A nanobody against an HD domain-containing protein from Bacteroidales

The starting design is a 126-residue nanobody that rests on its target, a Bacteroidales HD domain-containing protein, through two loops, CDR2 and CDR3. All structures and rankings here are computational predictions, and none has been measured.

Target sequence: MINEALKNYISTAILSQYDNFDKGHDRRHIDHVITESLTLAQAYDVDKNMVYTIAAYHDIGIPRGRKEHHIFSGEILAADHHLRQWFTEEQITTMCEAIEDHRASSKNPPRTIYGCIVAEADREISVETTLKRTLQFGLNNYPDESFEFHLQRAIKHLNDKYAEGGYLKLYLHSEANERGLAELRTLIADKEKLMERLKILFENELNQRSF

Starting nanobody: QVQLQESGGGLVQAGGSLRLSCAASGNIRSLNLMGWYRQAPGKERELVASIFGPAVQNYADSVKGRFTISRDNAKNTVYLQMNSLKPEDTAVYYCAAGSITRPRGRFVDEEQYSYWGQGTQVTVSS

Modelled complex:
């Protein structure tokens, strides 16, 4: 059970900040990571307040710089004096480490189970979600580029990260992520189907943004 | 009640290979943290490699690229494949295990390992 005072503070002070983030890293994504993290945590003897807090803060540092957002997010958590109402300094350090360790491109595995949980929850691997997030990232960061640019960027990213030998790292290998990765790899290997699926999703994304 | 039994140690020439095995028995369902430690004469025991769950592997810097930890859940066995062995790898190698349901602290911290085998000698001659 999550402490109600902690939940109220984080919802008001932290989760609300995500309302202004780009699609793919907005409140919907954070809510998913929170839910999945708490679900994964059920298999382990862990502090659920820490699991919740890690998930809530894990992307908060994006406005300071996307490349090192995991470092900035950890710094924001560590500097938040309100969290000391619920956590010891050792717990704060552990949560900061978990956030630093969550990146898919990280060179080293997470130091603790807390990092494994948030990293697994953050992956959110499914064909639909992964393709949508890939296109959303492109549109948010390269808004003036052509349709062809966005499709080629998406194809390259999907191959670099998710294809066999790609840089994605899974640590807990949840059934949902394993199934999603297998399906995604099948689609990536079929270039014709991948392109057609991306075109449909790109059109849908533009329609949702035009109003 | 968990018992760990190491095997596969022995004498090998520098540049050679050995594969250590550790069979776990008893009430082992909760043992998702497994590792190998080693202790050379006159030195403190040190982590060689650890594995948590399906994919979280850690290695001492001195063995990275040469040693590989793996596990076979069907056999409840963890392995240490040791390649390109050096005289400084000479030590008693201990299998260690900890509980998945109560992980505390970092995976590489010795305090996470509640169960230990008796050790197996690995000697690397020049």
């Amino acid at each position: 059970m999550i402490n109600e005072a902690l939940k109220n503070y984080i919802s008001t002070a932290i989760l609300s900040q995500y309302d202004n983030f780009d699609k793919g890293h907005d409140r919907r994504h954070i809510d998913h990571v929170i839910t999945e993290s708490l679900t994964l945590a059920q298999a382990y003897d862990v502090d659920k307040n820490m699991v919740y807090t890690i998930a809530a803060y894990h992307d908060i540092g994006i406005p300071r710089g996307r490349k090192e957002h995991h470092i900035f997010s950890g710094e924001i958590l560590a500097a938040d004096h309100h969290l000391r109402q619920w956590f010891t300094e050792e717990q704060i350090t552990t949560m900061c480490e978990a956030i630093e360790d969550h990146r898919a491109s990280s060179k080293n595995p997470p130091r603790t189970i807390y990092g494994c949980i948030v990293a697994e929850a953050d992956r959110e691997i499914s064909v639909e979600t992964t393709l949508k997030r890939t296109l959303q990232f492109g549109l948010n960061n390269y808004p003036d580029e052509s349709f062809e640019f966005h499709l080629q960027r998406a194809i390259k990213h999907l191959n670099d990260k998710y294809a066999e030998g790609g840089y994605l790292k899974l640590y807990l290998h949840s059934e949902a992520n394993e199934r999603g990765l297998a399906e995604l790899r099948t689609l990536i290997a079929d270039k014709e189907k991948l392109m057609e699926r991306l075109k449909i999703l790109f059109e849908n994304e533009l329609n949702q943004r035009s109003f | 009640q968990v018992q760990l039994q190491e095997s596969g140690g022995g004498l090998v020439q520098a540049g050679g290979s050995l594969r250590l095995s550790c069979a776990a028995s008893g009430n082992i369902r909760s043992l998702n943290l497994m590792g190998w430690y080693r202790q050379a004469p006159g030195k403190e025991r040190e982590l060689v490699a650890s594995i948590f769950g399906p994919a979280v592997q850690n290695y001492a810097d001195s063995v990275k690229g040469r040693f590989t930890i793996s596990r076979d859940n069907a056999k409840n066995t963890v392995y240490l494949q040791m390649n390109s062995l050096k005289p400084e790898d000479t030590a008693v190698y201990y299998c260690a295990a900890g509980s998945i349901t109560r992980p505390r602290g970092r995976f590489v911290d010795e305090e996470q390992y509640s169960y230990w085998g008796q050790g197996t000698q690995v000697t690397v001659s020049s």

Numbering is sequential along each chain, with no antibody scheme. In CDR2, F52 lies against target I113, P54 against target L172 and H173, and V56 against target P109 and Y171. In CDR3, I100 meets target Y44, T101 makes a backbone hydrogen bond to target D45, and P103 touches target I113. Binder R102 and R106 form salt bridges with target D45 and E97, respectively. Binder F107 covers target R111, T112, I113 and C116 and bonds backbone to backbone with R111.

Every replacement is in the nanobody. Each mutant is built on and compared with the working design, the best so far.

Q57G+N58Y ranks far lower than the starting design. Both CDR2 positions only graze target P109 beforehand, and the larger tyrosine adds just glancing contact with target N108 and P110. Binder F52 and V56 lose their packing, although A55 gains target Y171. A flexible glycine may loosen the loop, but the tyrosine could also be responsible.

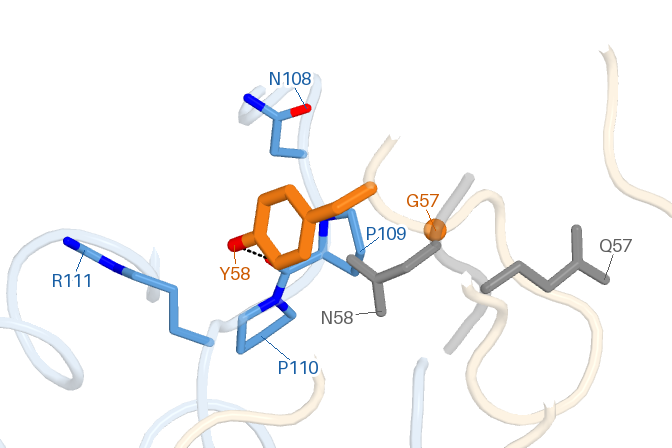
Q57G+N58Y near target N108, P109, P110 and R111, with old side chains gray, new ones orange and target residues blue. These views use one predicted model apiece and draw its polar contacts as dashes; the discussion ignores those that don't recur across predictions.

R102T+F107Y also ranks far lower, with no reliable placement on the target. Threonine cannot keep the salt bridge to target D45, and tyrosine adds a hydroxyl to a ring that sat against target I113 and C116. Either could be costly.

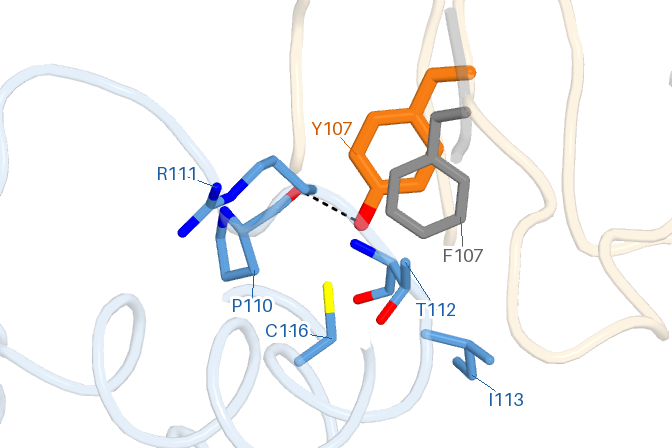
F107Y beside target R111, T112, I113 and C116.

With R106N+F107L, the design ranks far lower and its position is again uncertain. Asparagine gives up the charge that paired with target E97, while leucine stays hydrophobic but lacks the broad ring that spanned four target residues.

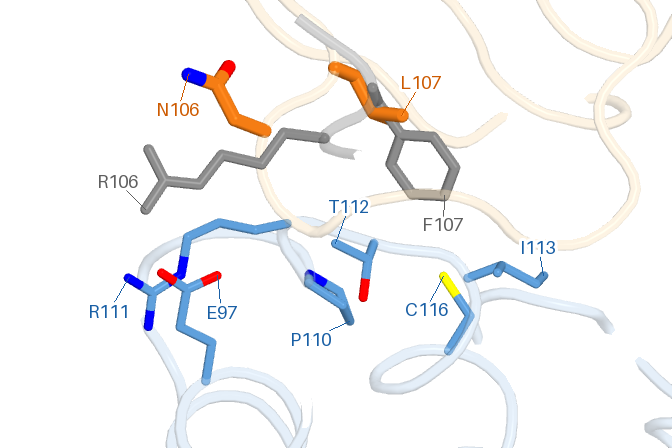
R106N+F107L laid onto the earlier pose, near target E97, R111, I113 and C116.

P54V+V56W+I100L ranks far lower, despite wider contact. Binder W56 keeps target P109 and Y171 and adds N108, P110 and K169, while binder L100 adds target I113. Binder V54 retains target H173 but loses L172. Losing proline's rigidity may matter, but the contacts alone do not explain so large a drop.

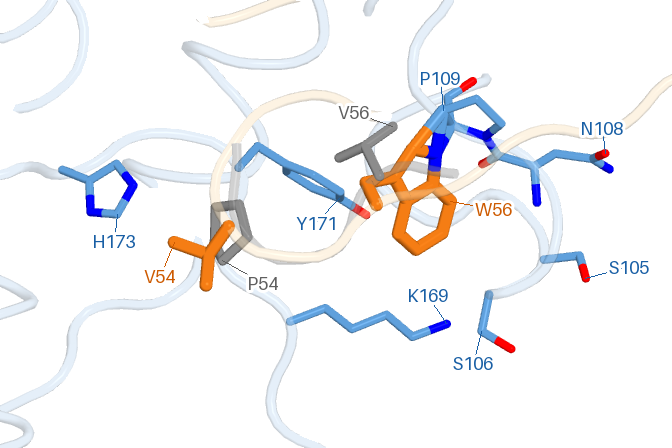
P54V+V56W near target N108, P109, K169, Y171 and H173, with the old binder laid onto the new pose.

A55V+G105N+F107T ranks far lower and yields no dependable pose. Two small, lightly touching residues grow, and the ring over target R111 to C116 becomes a short polar group. All three mutants replacing F107 have fallen, suggesting the ring matters, though none changes it alone.

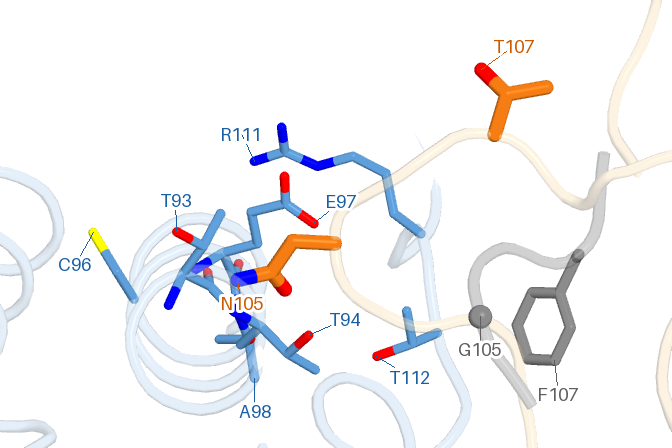
G105N+F107T laid onto the earlier pose, near target T94, E97, R111 and T112.

For N58G+P103L the ranking is far lower, and the complex cannot be modelled with confidence. Binder N58 had little contact to lose, whereas P103 rested on target I113. Both replacements free the backbone, which may unsettle the loops.

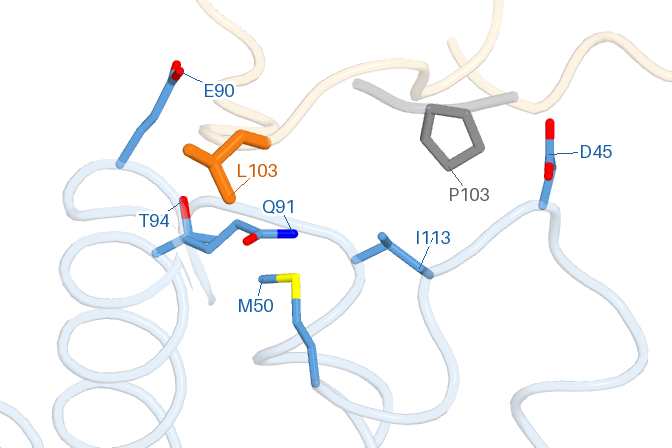
P103L laid onto the earlier pose, near target D45, T94 and I113.

V56L+P103Y ranks far lower too, without a trustworthy pose. Leucine lengthens the side chain against target P109 and Y171, and tyrosine puts a bulky ring where proline met target I113. Crowding is possible, but there are no reliable contacts to check.

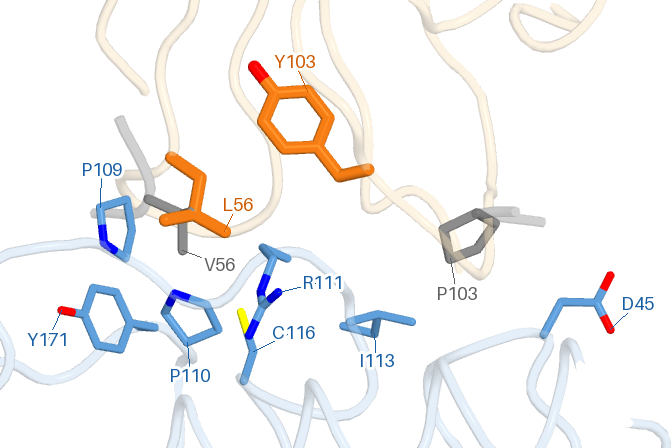
V56L+P103Y among target D45, P109, I113 and Y171.

N58H+T101S ranks higher and becomes the working design. Where asparagine only brushed target P109, histidine packs against it and hydrogen-bonds to the backbone of target P109 and P110. Its polar ring seems suited to a proline pair, which offers nonpolar surface beside carbonyl oxygens. Binder S101 loses threonine's backbone bond to target D45, while F52 gains target Y44 and V56 gains target C116. Histidine is the likelier contributor, but it is not tested alone.

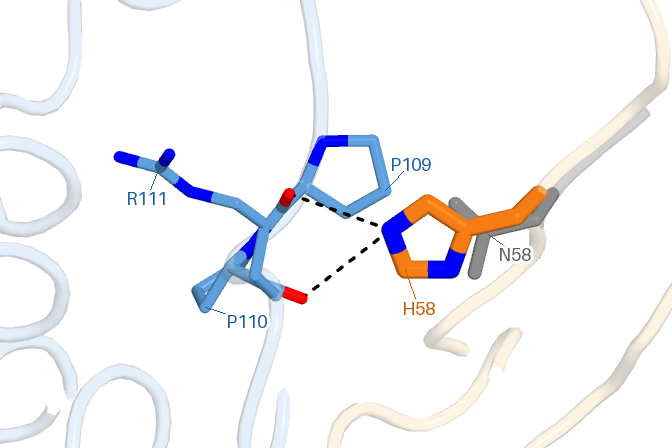
N58H beside target P109, P110 and R111.

Adding A55P+P103I ranks higher, and both replacements are carried forward. The nanobody shifts on the target. Binder P55 settles against target Y171, which alanine hardly reached. Binder I103 packs on target Y44 and I113 and makes a backbone hydrogen bond to target D45, while R104 moves against D45. Unlike proline, isoleucine has a backbone NH to donate. So do the leucine and tyrosine tried earlier, so its branched shape or the accompanying replacements probably matter too.

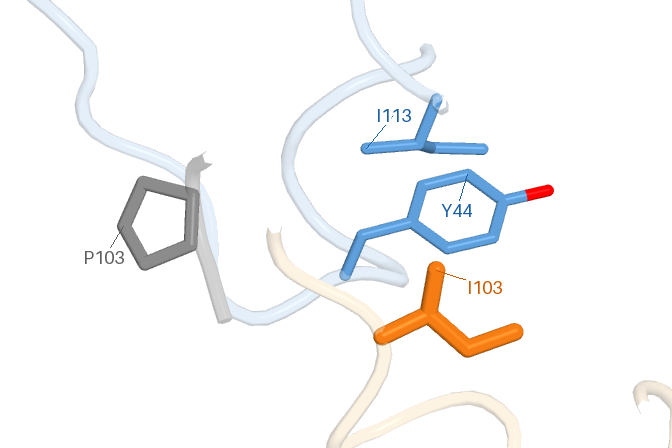
P103I with target Y44 and I113, the old binder laid onto the new pose.

G53L+Q57T+R106Y ranks far lower than this working design. Binder L53 reaches target L172, where glycine made no lasting contact, and T57 skims target P109 as glutamine did. Binder Y106 trades the salt bridge with target E97 for a hydrogen bond. The pose moves, however, and binder I103 loses its bond to target D45 while I100 leaves target Y44. Those losses may outweigh the gains.

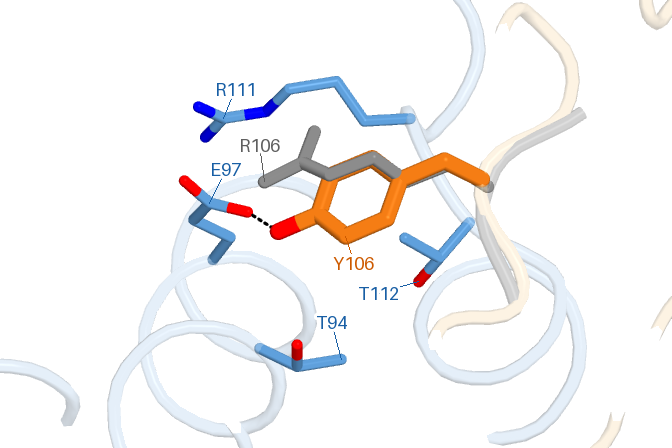
R106Y among target T94, E97, R111 and T112.

G53L+R106Y+V108G ranks higher and becomes the working design. Binder L53 lies against target L172 and H173, and the backbone of P54 bonds to H173. Binder Y106 hydrogen-bonds to target E97 and packs on target R111 and T112, plausibly reaching the acid without placing a positive charge near R111. The bond from binder I103 to target D45 survives, though F107 loses its backbone bond to target R111.

Position 108 has no consistent target contact as valine or glycine, so any effect is probably through loop shape. Since the previous mutant shares G53L+R106Y, the difference lies in keeping Q57, gaining G108, or both.

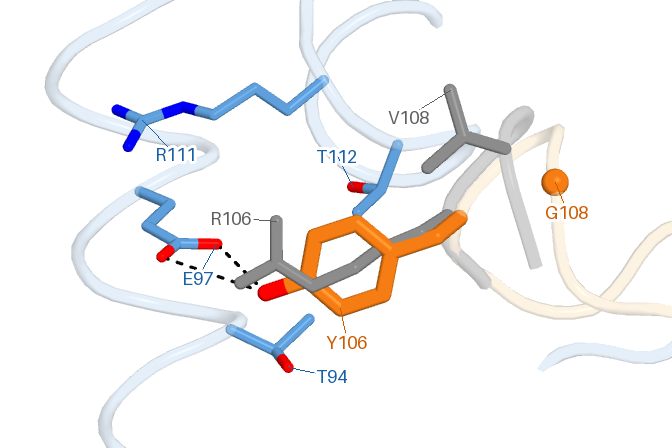
R106Y+V108G with target T94, E97, R111 and T112.

R102K+I103K+R104Y ranks far lower. Binder K102 gains a backbone bond to target D45, which arginine only grazed in the working design, but K103 and Y104 lose the contacts their predecessors made. The nanobody shifts, and its L53 and P54 come away from target H173. A charged lysine seems a poor substitute for isoleucine against target Y44 and I113.

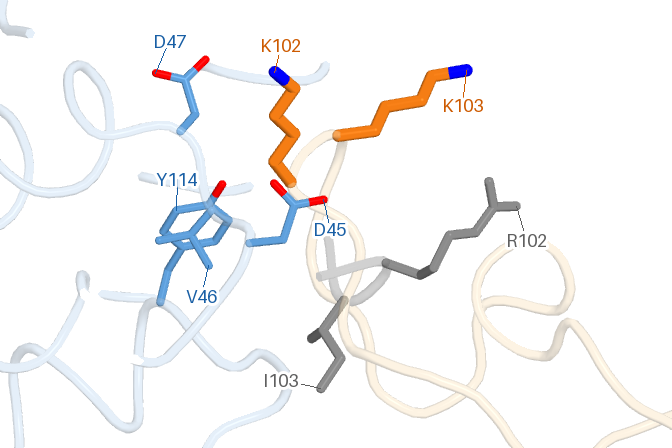
R102K+I103K near target D45, V46, D47 and Y114, with the old binder laid onto the new pose.

Next, F52Y+P55N+S101L ranks far lower. Binder Y52 adds a hydrogen bond to target Y44, N55 bonds to target H173 and the L170 backbone, and L101 remains peripheral. Meanwhile, position 55 loses target K169, and binder L53 and P54 lose target H173. New hydrogen bonds must repay the cost of displacing water, and these may not offset the loss of a rigid proline and its neighbours' contacts.

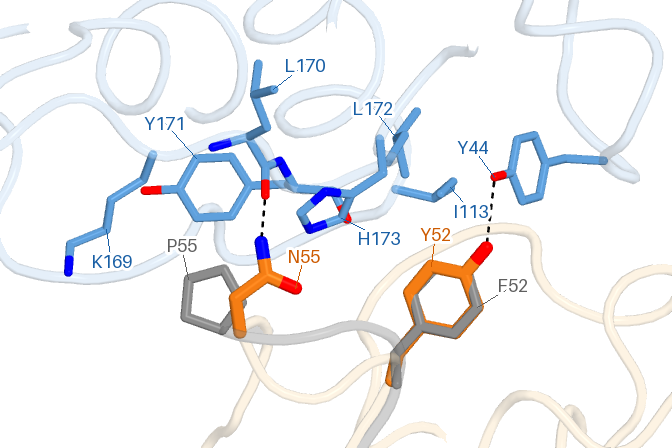
F52Y+P55N among target Y44, L170, Y171 and H173.

G105A+Y106W ranks far lower, with no credible pose. In the working design, binder G105 bonds backbone to backbone with target I113, an approach that even a methyl group might obstruct. Tryptophan is bulkier than tyrosine and lacks its hydroxyl for bonding to target E97.

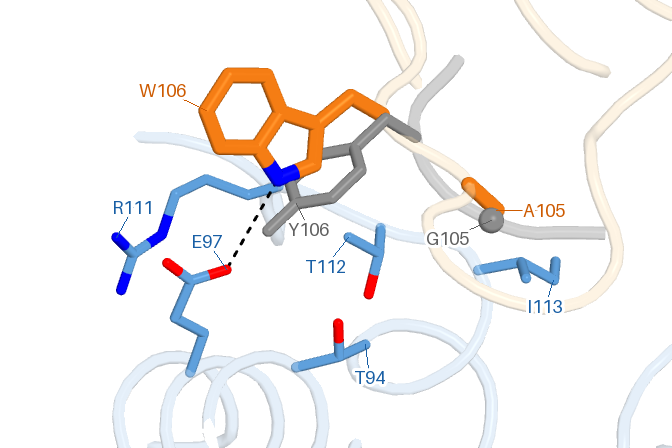
G105A+Y106W near target E97, R111, T112 and I113.

I103L+G105Y likewise ranks far lower. Binder Y105 reaches target M50, E90, T94 and Y114 but gives up glycine's backbone bond to target I113. Binder L103 keeps none of isoleucine's contacts, and I100 and R104 leave target Y44 and D45, respectively. Leucine may fit poorly, or the new ring may push the loop aside.

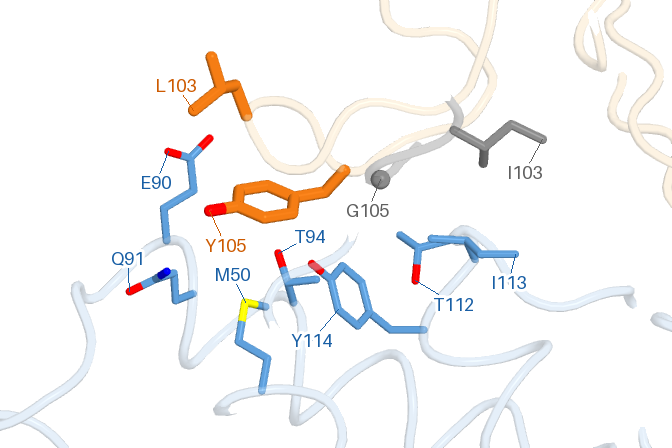
I103L+G105Y near target M50, E90, T94, I113 and Y114.

The best design overall carries G53L+A55P+N58H+T101S+P103I+R106Y+V108G. It ranks far higher than the start, and its interface is predicted with confidence.

Final nanobody: QVQLQESGGGLVQAGGSLRLSCAASGNIRSLNLMGWYRQAPGKERELVASIFLPPVQHYADSVKGRFTISRDNAKNTVYLQMNSLKPEDTAVYYCAAGSISRIRGYFGDEEQYSYWGQGTQVTVSS

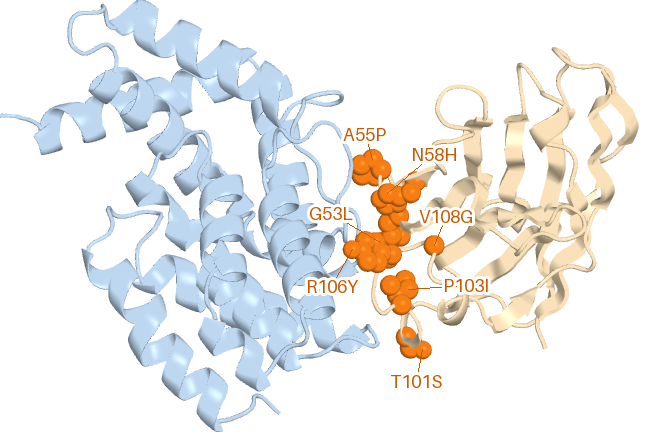
The whole final complex, target pale blue and binder pale orange, with side chains that differ from the start as orange spheres.

For this target, the predictions favor close nonpolar packing supported by hydrogen bonds involving the backbone, though no replacement was tested singly. In CDR2, that means F52 against target Y44, L53 and P54 at target H173, compact P55 and V56 against target Y171, and H58 at target P109 and P110. In CDR3, they favor branched I100 and I103 against target Y44, with I103 also bonding to target D45 and R104 resting on it. They also favor glycine at 105 beside target I113, tyrosine at 106 for target E97, and phenylalanine at 107 over target R111 to C116.

The predictions argue against replacing binder Q57 or F107, adding a side chain at 105, putting charge at 103, or swapping out the prolines at 54 and 55. Extra bulk or hydrogen bonds are not favored when they cost the existing hold on target Y44, D45 or H173.